Student: What surface does this nanobody cover on its target, a YbaK/aminoacyl-tRNA synthetase-associated domain-containing protein from Aliarcobacter cryaerophilus?

Target: MCKFNKIKHKNVITCTEAVIERKISLKQELKTLLLDVNSRIIAVHIRGSDRLKIRNIKKIFKTKNIFFVEKEFLNYVNLDKGRINPWNINFCQYNLICLNIFNNKFMATNNGKFDEGIIFKTDELLKIENIILGKFGENK

Starting nanobody: QVQLQESGGGLVQAGGSLRLSCAVSGISVSDANMYWYRQAPGKQRELVAIILPDGDILYADSAKGRFTISRDNTKNTVYLQMDNLKPEDTAVYYCNAQKLITHYWGQGTQVTVSS

Predicted structure:
């Protein structure tokens, strides 16, 4: 795992809380969403300022059976909302990464803890396994 | 069947240039994400550049300002123009086409940059 700048702060679960506690913009917060796509678990990485563009995920998987993973599944894999990041989800079959993330040289996300974030060079995302680059986020 | 054939690699002195080509059959380069990757000995394969069907391009930081990805839809070919080459650019360069969730790989072409 590449060296990251760590930030200790109050507990953060949401992107809005991350803006306050990590002193970053919503466009710099990385939001990692886990989806159940025809019984495959995948990760989608978008900016905190964006909503998921599910239409484009349906297209590449050729299915309408797309759901957010349940809290029960998160508990099973020892994760929770606010503690999911690109480096603690090795069980995911694909990592869908939105291109507009790379408009930032640096991004921030949680360090697998509610009270600790990381700032990392955005290109570190290109080193993770099974990536699919595309347009997976859209302005709210 | 989808086939990708890289060419244009070779030995070049630092500061020089090479143009890699990736000839594609079985799919249209305008309908796929087209990637260039590279892998140096003892290192993980890393992304260099991608061009999307709509023409949007991303470069890895190591390639920005020195490398240019392009494609020619009439020849169904993708290119990587590499300028101001450095010894650390020495690697096998791979073309990859991604349609839907499937990735198709070429066999790679060796680029060696001497100091």
């Amino acid at each position: 795992m590449c060296k990251f700048n760590k930030i200790k702060h109050k507990n953060v679960i949401t992107c809005t809380e991350a803006v306050i506690e990590r002193k970053i913009s919503l466009k710099q917060e990385l939001k990692t969403l886990l989806l159940d796509v025809n019984s495959r678990i995948i990760a989608v990485h978008i900016r905190g300022s964006d909503r998921l563009k599910i239409r484009n995920i349906k297209k590449i998987f050729k299915t309408k059976n797309i759901f957010f993973v349940e809290k029960e599944f998160l508990n099973y894999v020892n994760l929770d909302k606010g503690r999911i990041n690109p480096w603690n989800i090795n069980f995911c079959q694909y990592n869908l990464i939105c291109l507009n993330i790379f408009n930032n040289k640096f991004m921030a996300t949680n360090n697998g803890k509610f009270d600790e974030g990381i700032i990392f060079k955005t290109d570190e995302l290109l080193k993770i396994e099974n990536i699919i680059l595309g347009k997976f986020g859209e302005n709210k | 069947q989808v086939q990708l054939q890289e060419s244009g690699g070779g030995l070049v002195q630092a500061g020089g240039s090479l143009r890699l080509s990736c000839a594609v059959s079985g799919i249209s380069v305008s309908d796929a994400n087209m990637y260039w990757y590279r892998q140096a000995p003892g290192k993980q394969r890393e992304l260099v550049a991608i061009i999307l069907p709509d023409g949007d391009i991303l470069y890895a930081d190591s390639a920005k300002g020195r490398f240019t990805i392009s494609r020619d839809n009439t020849k169904n070919t993708v290119y990587l123009q590499m300028d101001n080459l450095k010894p650390e650019d020495t690697a096998v360069y791979y073309c990859n086409a991604q349609k839907l969730i499937t990735h198709y790989w070429g066999q790679g072409t060796q680029v060696t940059v001497s100091s």

Tutor: It covers the target's I131 to G134 strand, nearby helix residues I60, F61, L99, F102 and L126, and loop residues Y94 and K135. Numbering is sequential along each chain, not an antibody scheme. Structures and binding outcomes here are all computed, never measured.

Student: With the starting nanobody as the reference, what does I101A in CDR3 do?

Tutor: Predicted binding is improved, so this becomes the reference. Isoleucine touches target F61, Y94 and I132. Alanine keeps the first two and gains a backbone-to-backbone hydrogen bond with target I60, perhaps because a smaller side chain lets the loop settle closer.

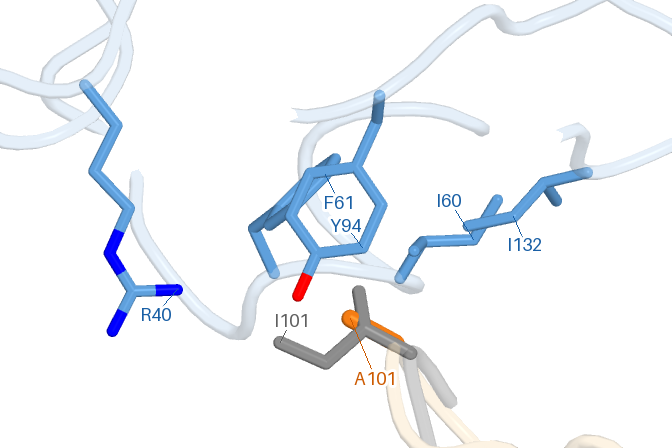
I101A near target I60, F61, Y94 and I132, with the old side chain gray, the new one orange and target residues blue. Each close-up shows one of several predicted models, with close polar atoms joined by dashes; the discussion ignores those that don't recur across predictions.

Student: And A101G?

Tutor: It is predicted to bind far more weakly, with no reliable placement on the target. Glycine removes the methyl group lying against target F61 and Y94 and loosens the backbone, and either could matter.

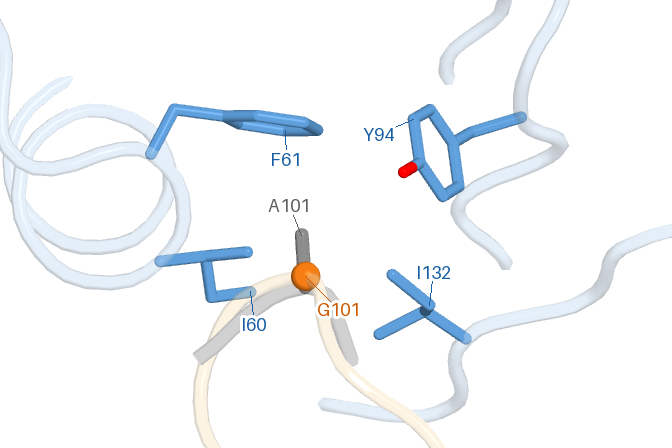
A101G, overlaid on the earlier pose, near target I60, F61 and Y94.

Student: What about D56I with L58P in CDR2?

Tutor: Predicted binding is sharply reduced, and no dependable complex emerges. Binder D56 forms a salt bridge with target K135, while L58 rests against target L99 and F102. Isoleucine removes the charge and proline may distort the backbone, but their effects cannot be separated.

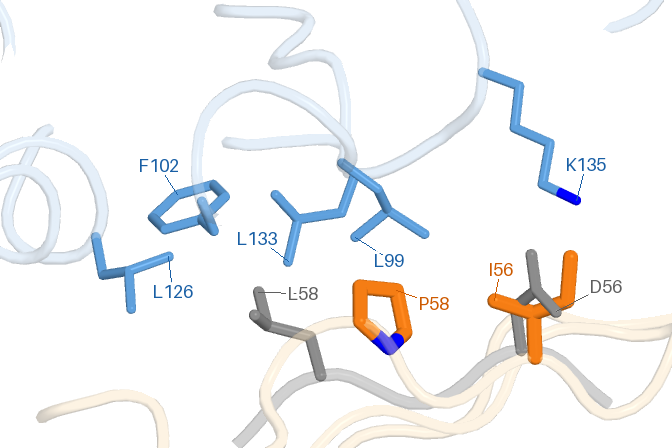
D56I and L58P, overlaid on the earlier pose, near target L99, F102 and K135.

Student: How does L52G fare?

Tutor: This substitution is predicted to be strongly deleterious, leaving the binding mode uncertain. The leucine touches target L99 and K135, so glycine probably gives up useful nonpolar surface or makes CDR2 too flexible.

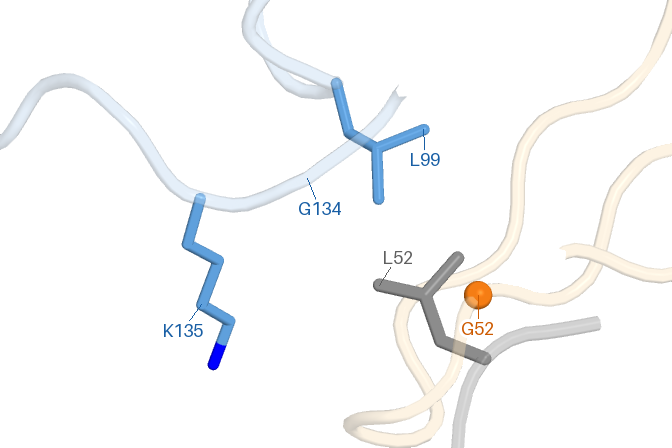
L52G near target L99, G134 and K135.

Student: And D56W?

Tutor: It is predicted to impair binding severely, with no trustworthy arrangement. Tryptophan cannot replace the salt bridge to target K135, and its bulk may not fit.

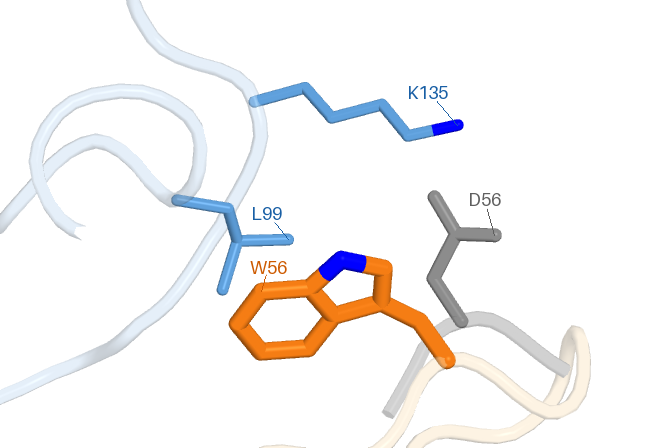
D56W near target L99 and K135.

Student: What happens with L100G and H103F together in CDR3?

Tutor: The pair is predicted to bind more tightly and becomes the reference. Glycine largely gives up leucine's contacts with target I60 and K62. At 103, histidine's hydrogen bond to the target I131 backbone gives way to phenylalanine lying against target Y94 and I132. That ring suits a nonpolar patch, but neither substitution can be credited alone.

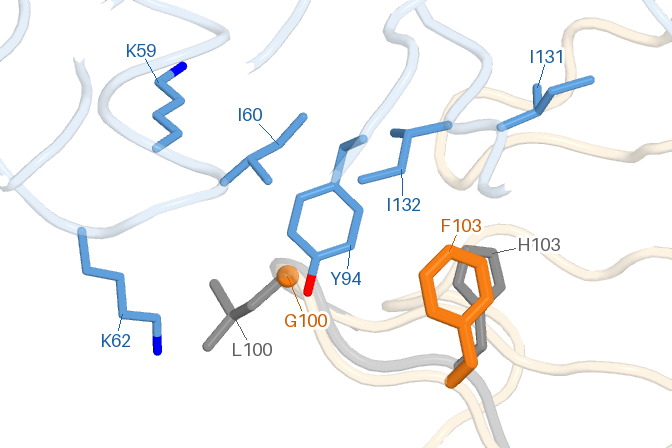
L100G and H103F near target I60, K62, Y94, I131 and I132.

Student: What of Y35W with L58F?

Tutor: Predicted binding is greatly reduced, and the nanobody finds no convincing position. Binder Y35 hydrogen-bonds to the target L133 backbone, and L58 nestles among target L99, F102 and L133. Tryptophan lacks the hydroxyl, and either larger ring could crowd the site.

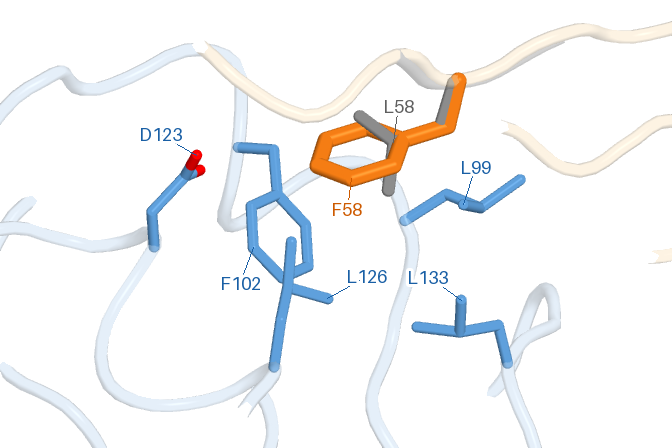
L58F, overlaid on the earlier pose, near target L99, F102 and L133.

Student: And S28T in CDR1?

Tutor: It is predicted to be neutral, and the reference stays. Neither residue makes lasting contact with the target.

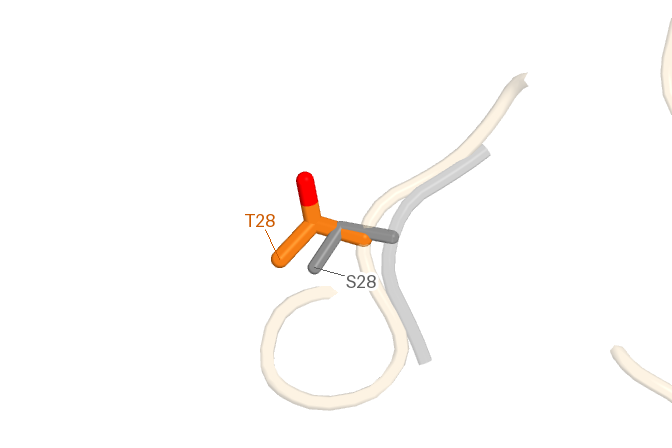
S28T, with no target residue close enough to draw.

Student: What does Q98L do in CDR3?

Tutor: The variant is predicted to bind much more weakly, without a credible docking position. Glutamine lies against target I132, which might seem to suit leucine, so the contacts don't explain this. Losing the polar tip or adding a branch may be responsible.

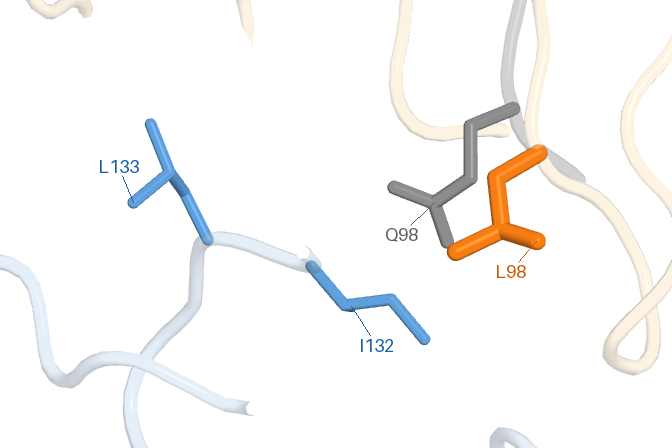
Q98L near target I132 and L133.

Student: How about I50V in CDR2?

Tutor: This step is predicted to be beneficial and gives the new reference. Valine still touches target L133. Binder Y35 gains a hydrogen bond to the target I131 backbone, framework L47 gains a backbone bond with target L126, and F103 reaches target N130, though binder Q44 loses its bond to target K127. The smaller residue may allow a snugger fit along the strand.

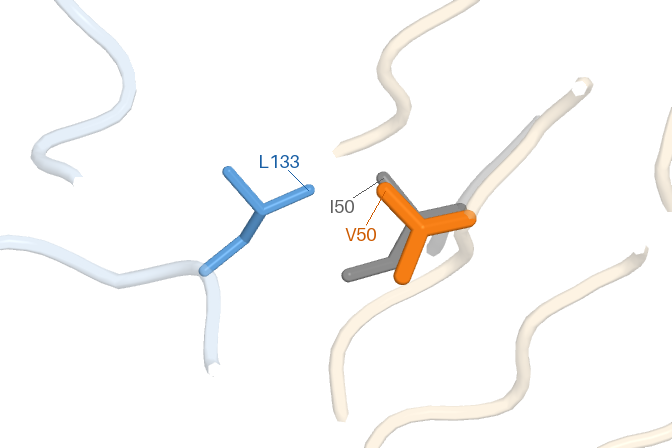
I50V beside target L133.

Student: And L58G with F103N?

Tutor: Predicted binding is essentially unchanged, so the reference stands. Glycine only grazes target L99, and asparagine loses phenylalanine's contacts around target Y94 and I132. New contacts may compensate, including binder Q98 hydrogen-bonding to the target I131 backbone.

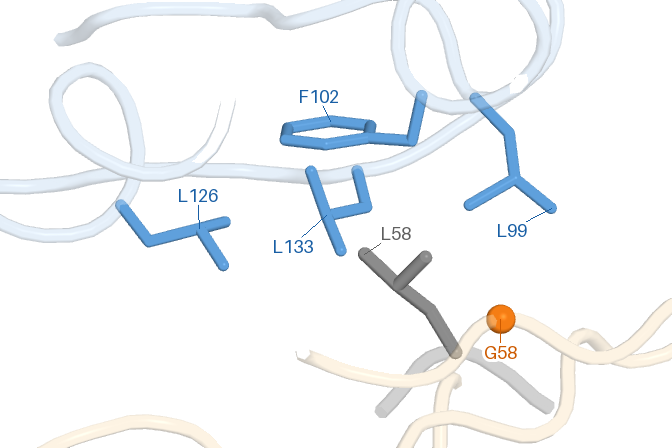
L58G near target L99, F102, L126 and L133.

Student: What about G100P?

Tutor: It is predicted to impair binding heavily. Proline touches target I60, which glycine only brushes, but binder A101 loses its backbone bond to that residue. Proline's rigid ring plausibly forces an unsuitable loop shape.

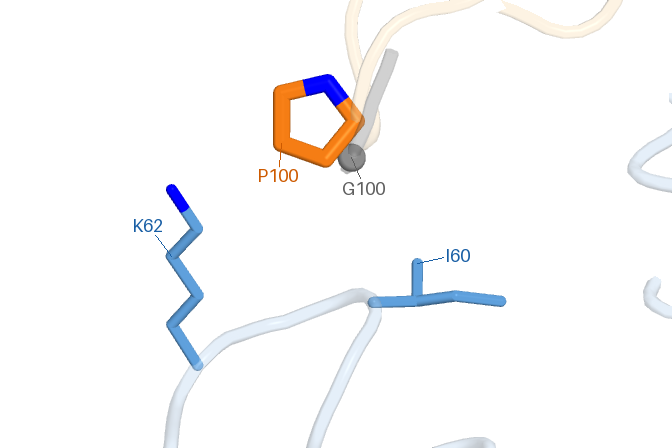
G100P near target I60 and K62.

Student: And A101E?

Tutor: The substitution is predicted to be neutral and is not kept. Glutamate stays against target F61 and Y94 and adds a salt bridge with target R40. The backbone bonds with target I60 and L126 and the hydrogen bond from binder Y35 to target I131 disappear, possibly cancelling the gain.

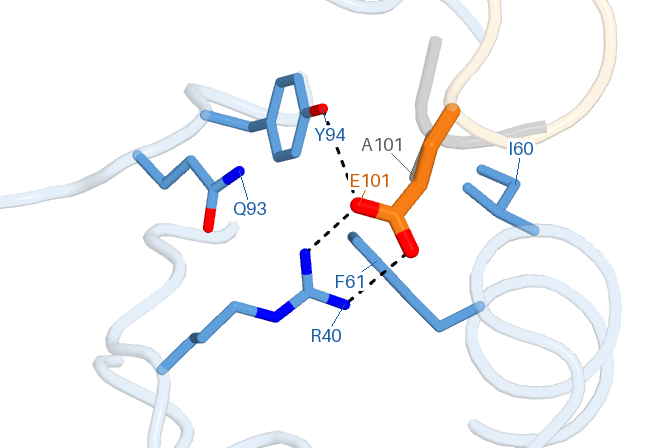
A101E near target R40, I60, F61 and Y94.

Student: How does F103L compare?

Tutor: Predicted binding is about the same, and phenylalanine stays. Leucine loses target Y94 and only skims N130, I131 and I132, suggesting that the ring's contacts are dispensable here.

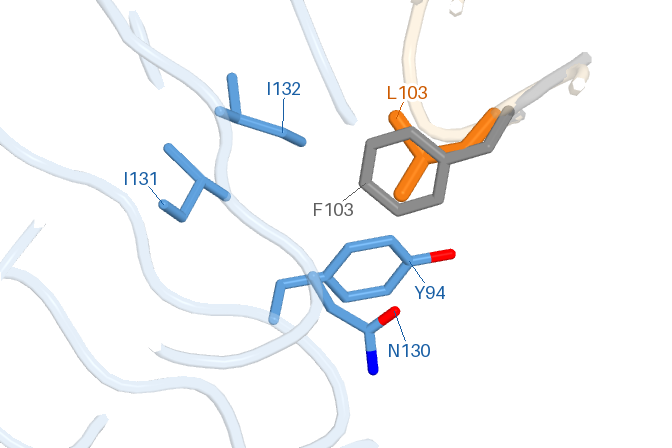
F103L near target Y94, N130, I131 and I132.

Student: And G100K?

Tutor: It leaves predicted binding unchanged, so glycine remains. Lysine reaches target K62, where contact may be offset by like charges. The position evidently has room for a long side chain.

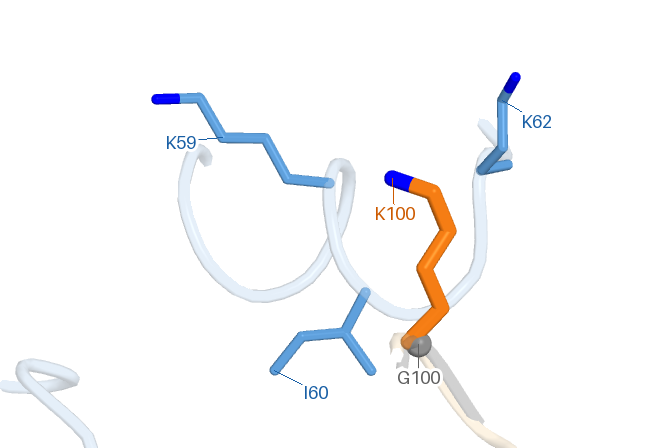
G100K near target K59, I60 and K62.

Student: What about L52F with A101P?

Tutor: Together they are predicted to be neutral and are not adopted. Phenylalanine presses against target L99 and L133, which leucine only brushes in this reference. Proline keeps target F61 and Y94 but lacks a backbone NH, and the I60 bond goes, as do both salt bridges to target K135. Added packing may balance these losses, and the I60 bond alone seems unlikely to explain the G100P result.

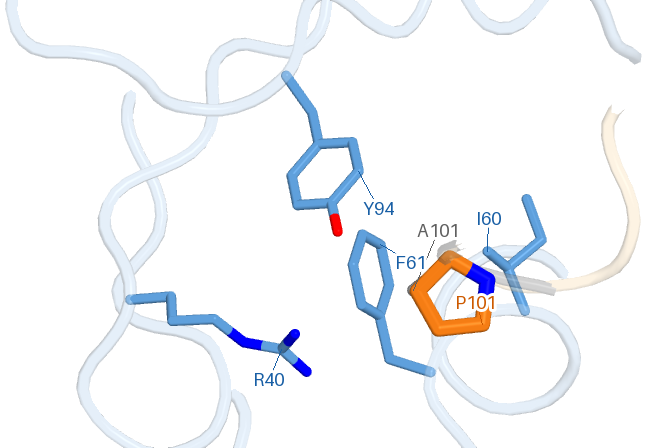
A101P near target I60, F61 and Y94.

Student: And Q98Y with F103Q?

Tutor: Predicted binding holds level, leaving the reference in place. Glutamine at 103 scarcely reaches target N130, while tyrosine at 98 extends beyond target I132 to Y94, N130 and I131. One ring appears to take over the other's patch.

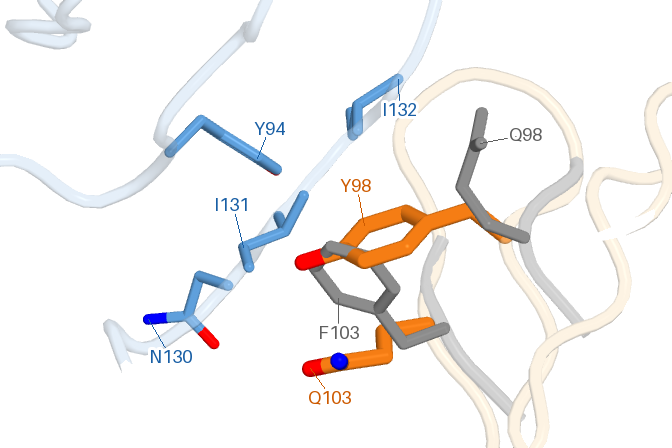
Q98Y and F103Q near target Y94, N130, I131 and I132.

Student: Which design is best overall?

Tutor: The one carrying I50V, L100G, I101A and H103F. It is predicted to bind far more tightly than the start, with a confidently modelled interface.

Its sequence: QVQLQESGGGLVQAGGSLRLSCAVSGISVSDANMYWYRQAPGKQRELVAVILPDGDILYADSAKGRFTISRDNTKNTVYLQMDNLKPEDTAVYYCNAQKGATFYWGQGTQVTVSS

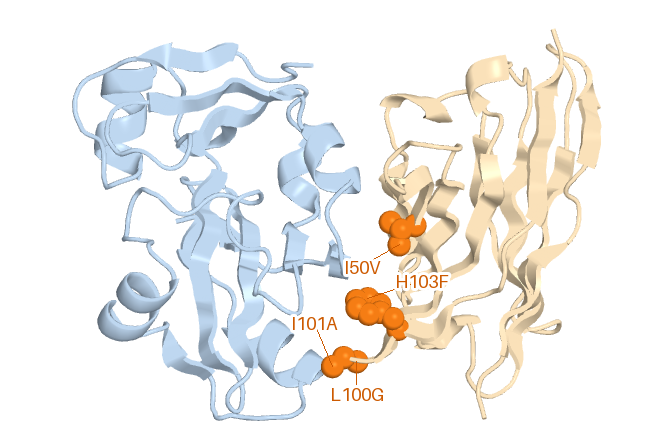
The final complex, with the target pale blue, the binder pale orange and side chains that differ from the start as orange spheres.

Student: So what does this target want from a binder?

Tutor: The predictions favor hydrogen bonds to the target strand's backbone from binder N33 and Y35, with valine at 50 against target L133 and framework L47 against target L126. They favor aspartates at 54 and 56 facing target K135 and a sizeable nonpolar residue at 52. Alanine suits 101, against target F61 and Y94, with glutamate tolerated and proline tolerated in a pair. Glutamine at 98 and phenylalanine at 103 cover target I132, though 103 is forgiving.

They argue against glycine at 52 or 101, tryptophan at 56, leucine at 98 and proline at 100. D56I with L58P and Y35W with L58F are disfavored as pairs. Throughout, extra contacts alone do not guarantee tighter predicted binding.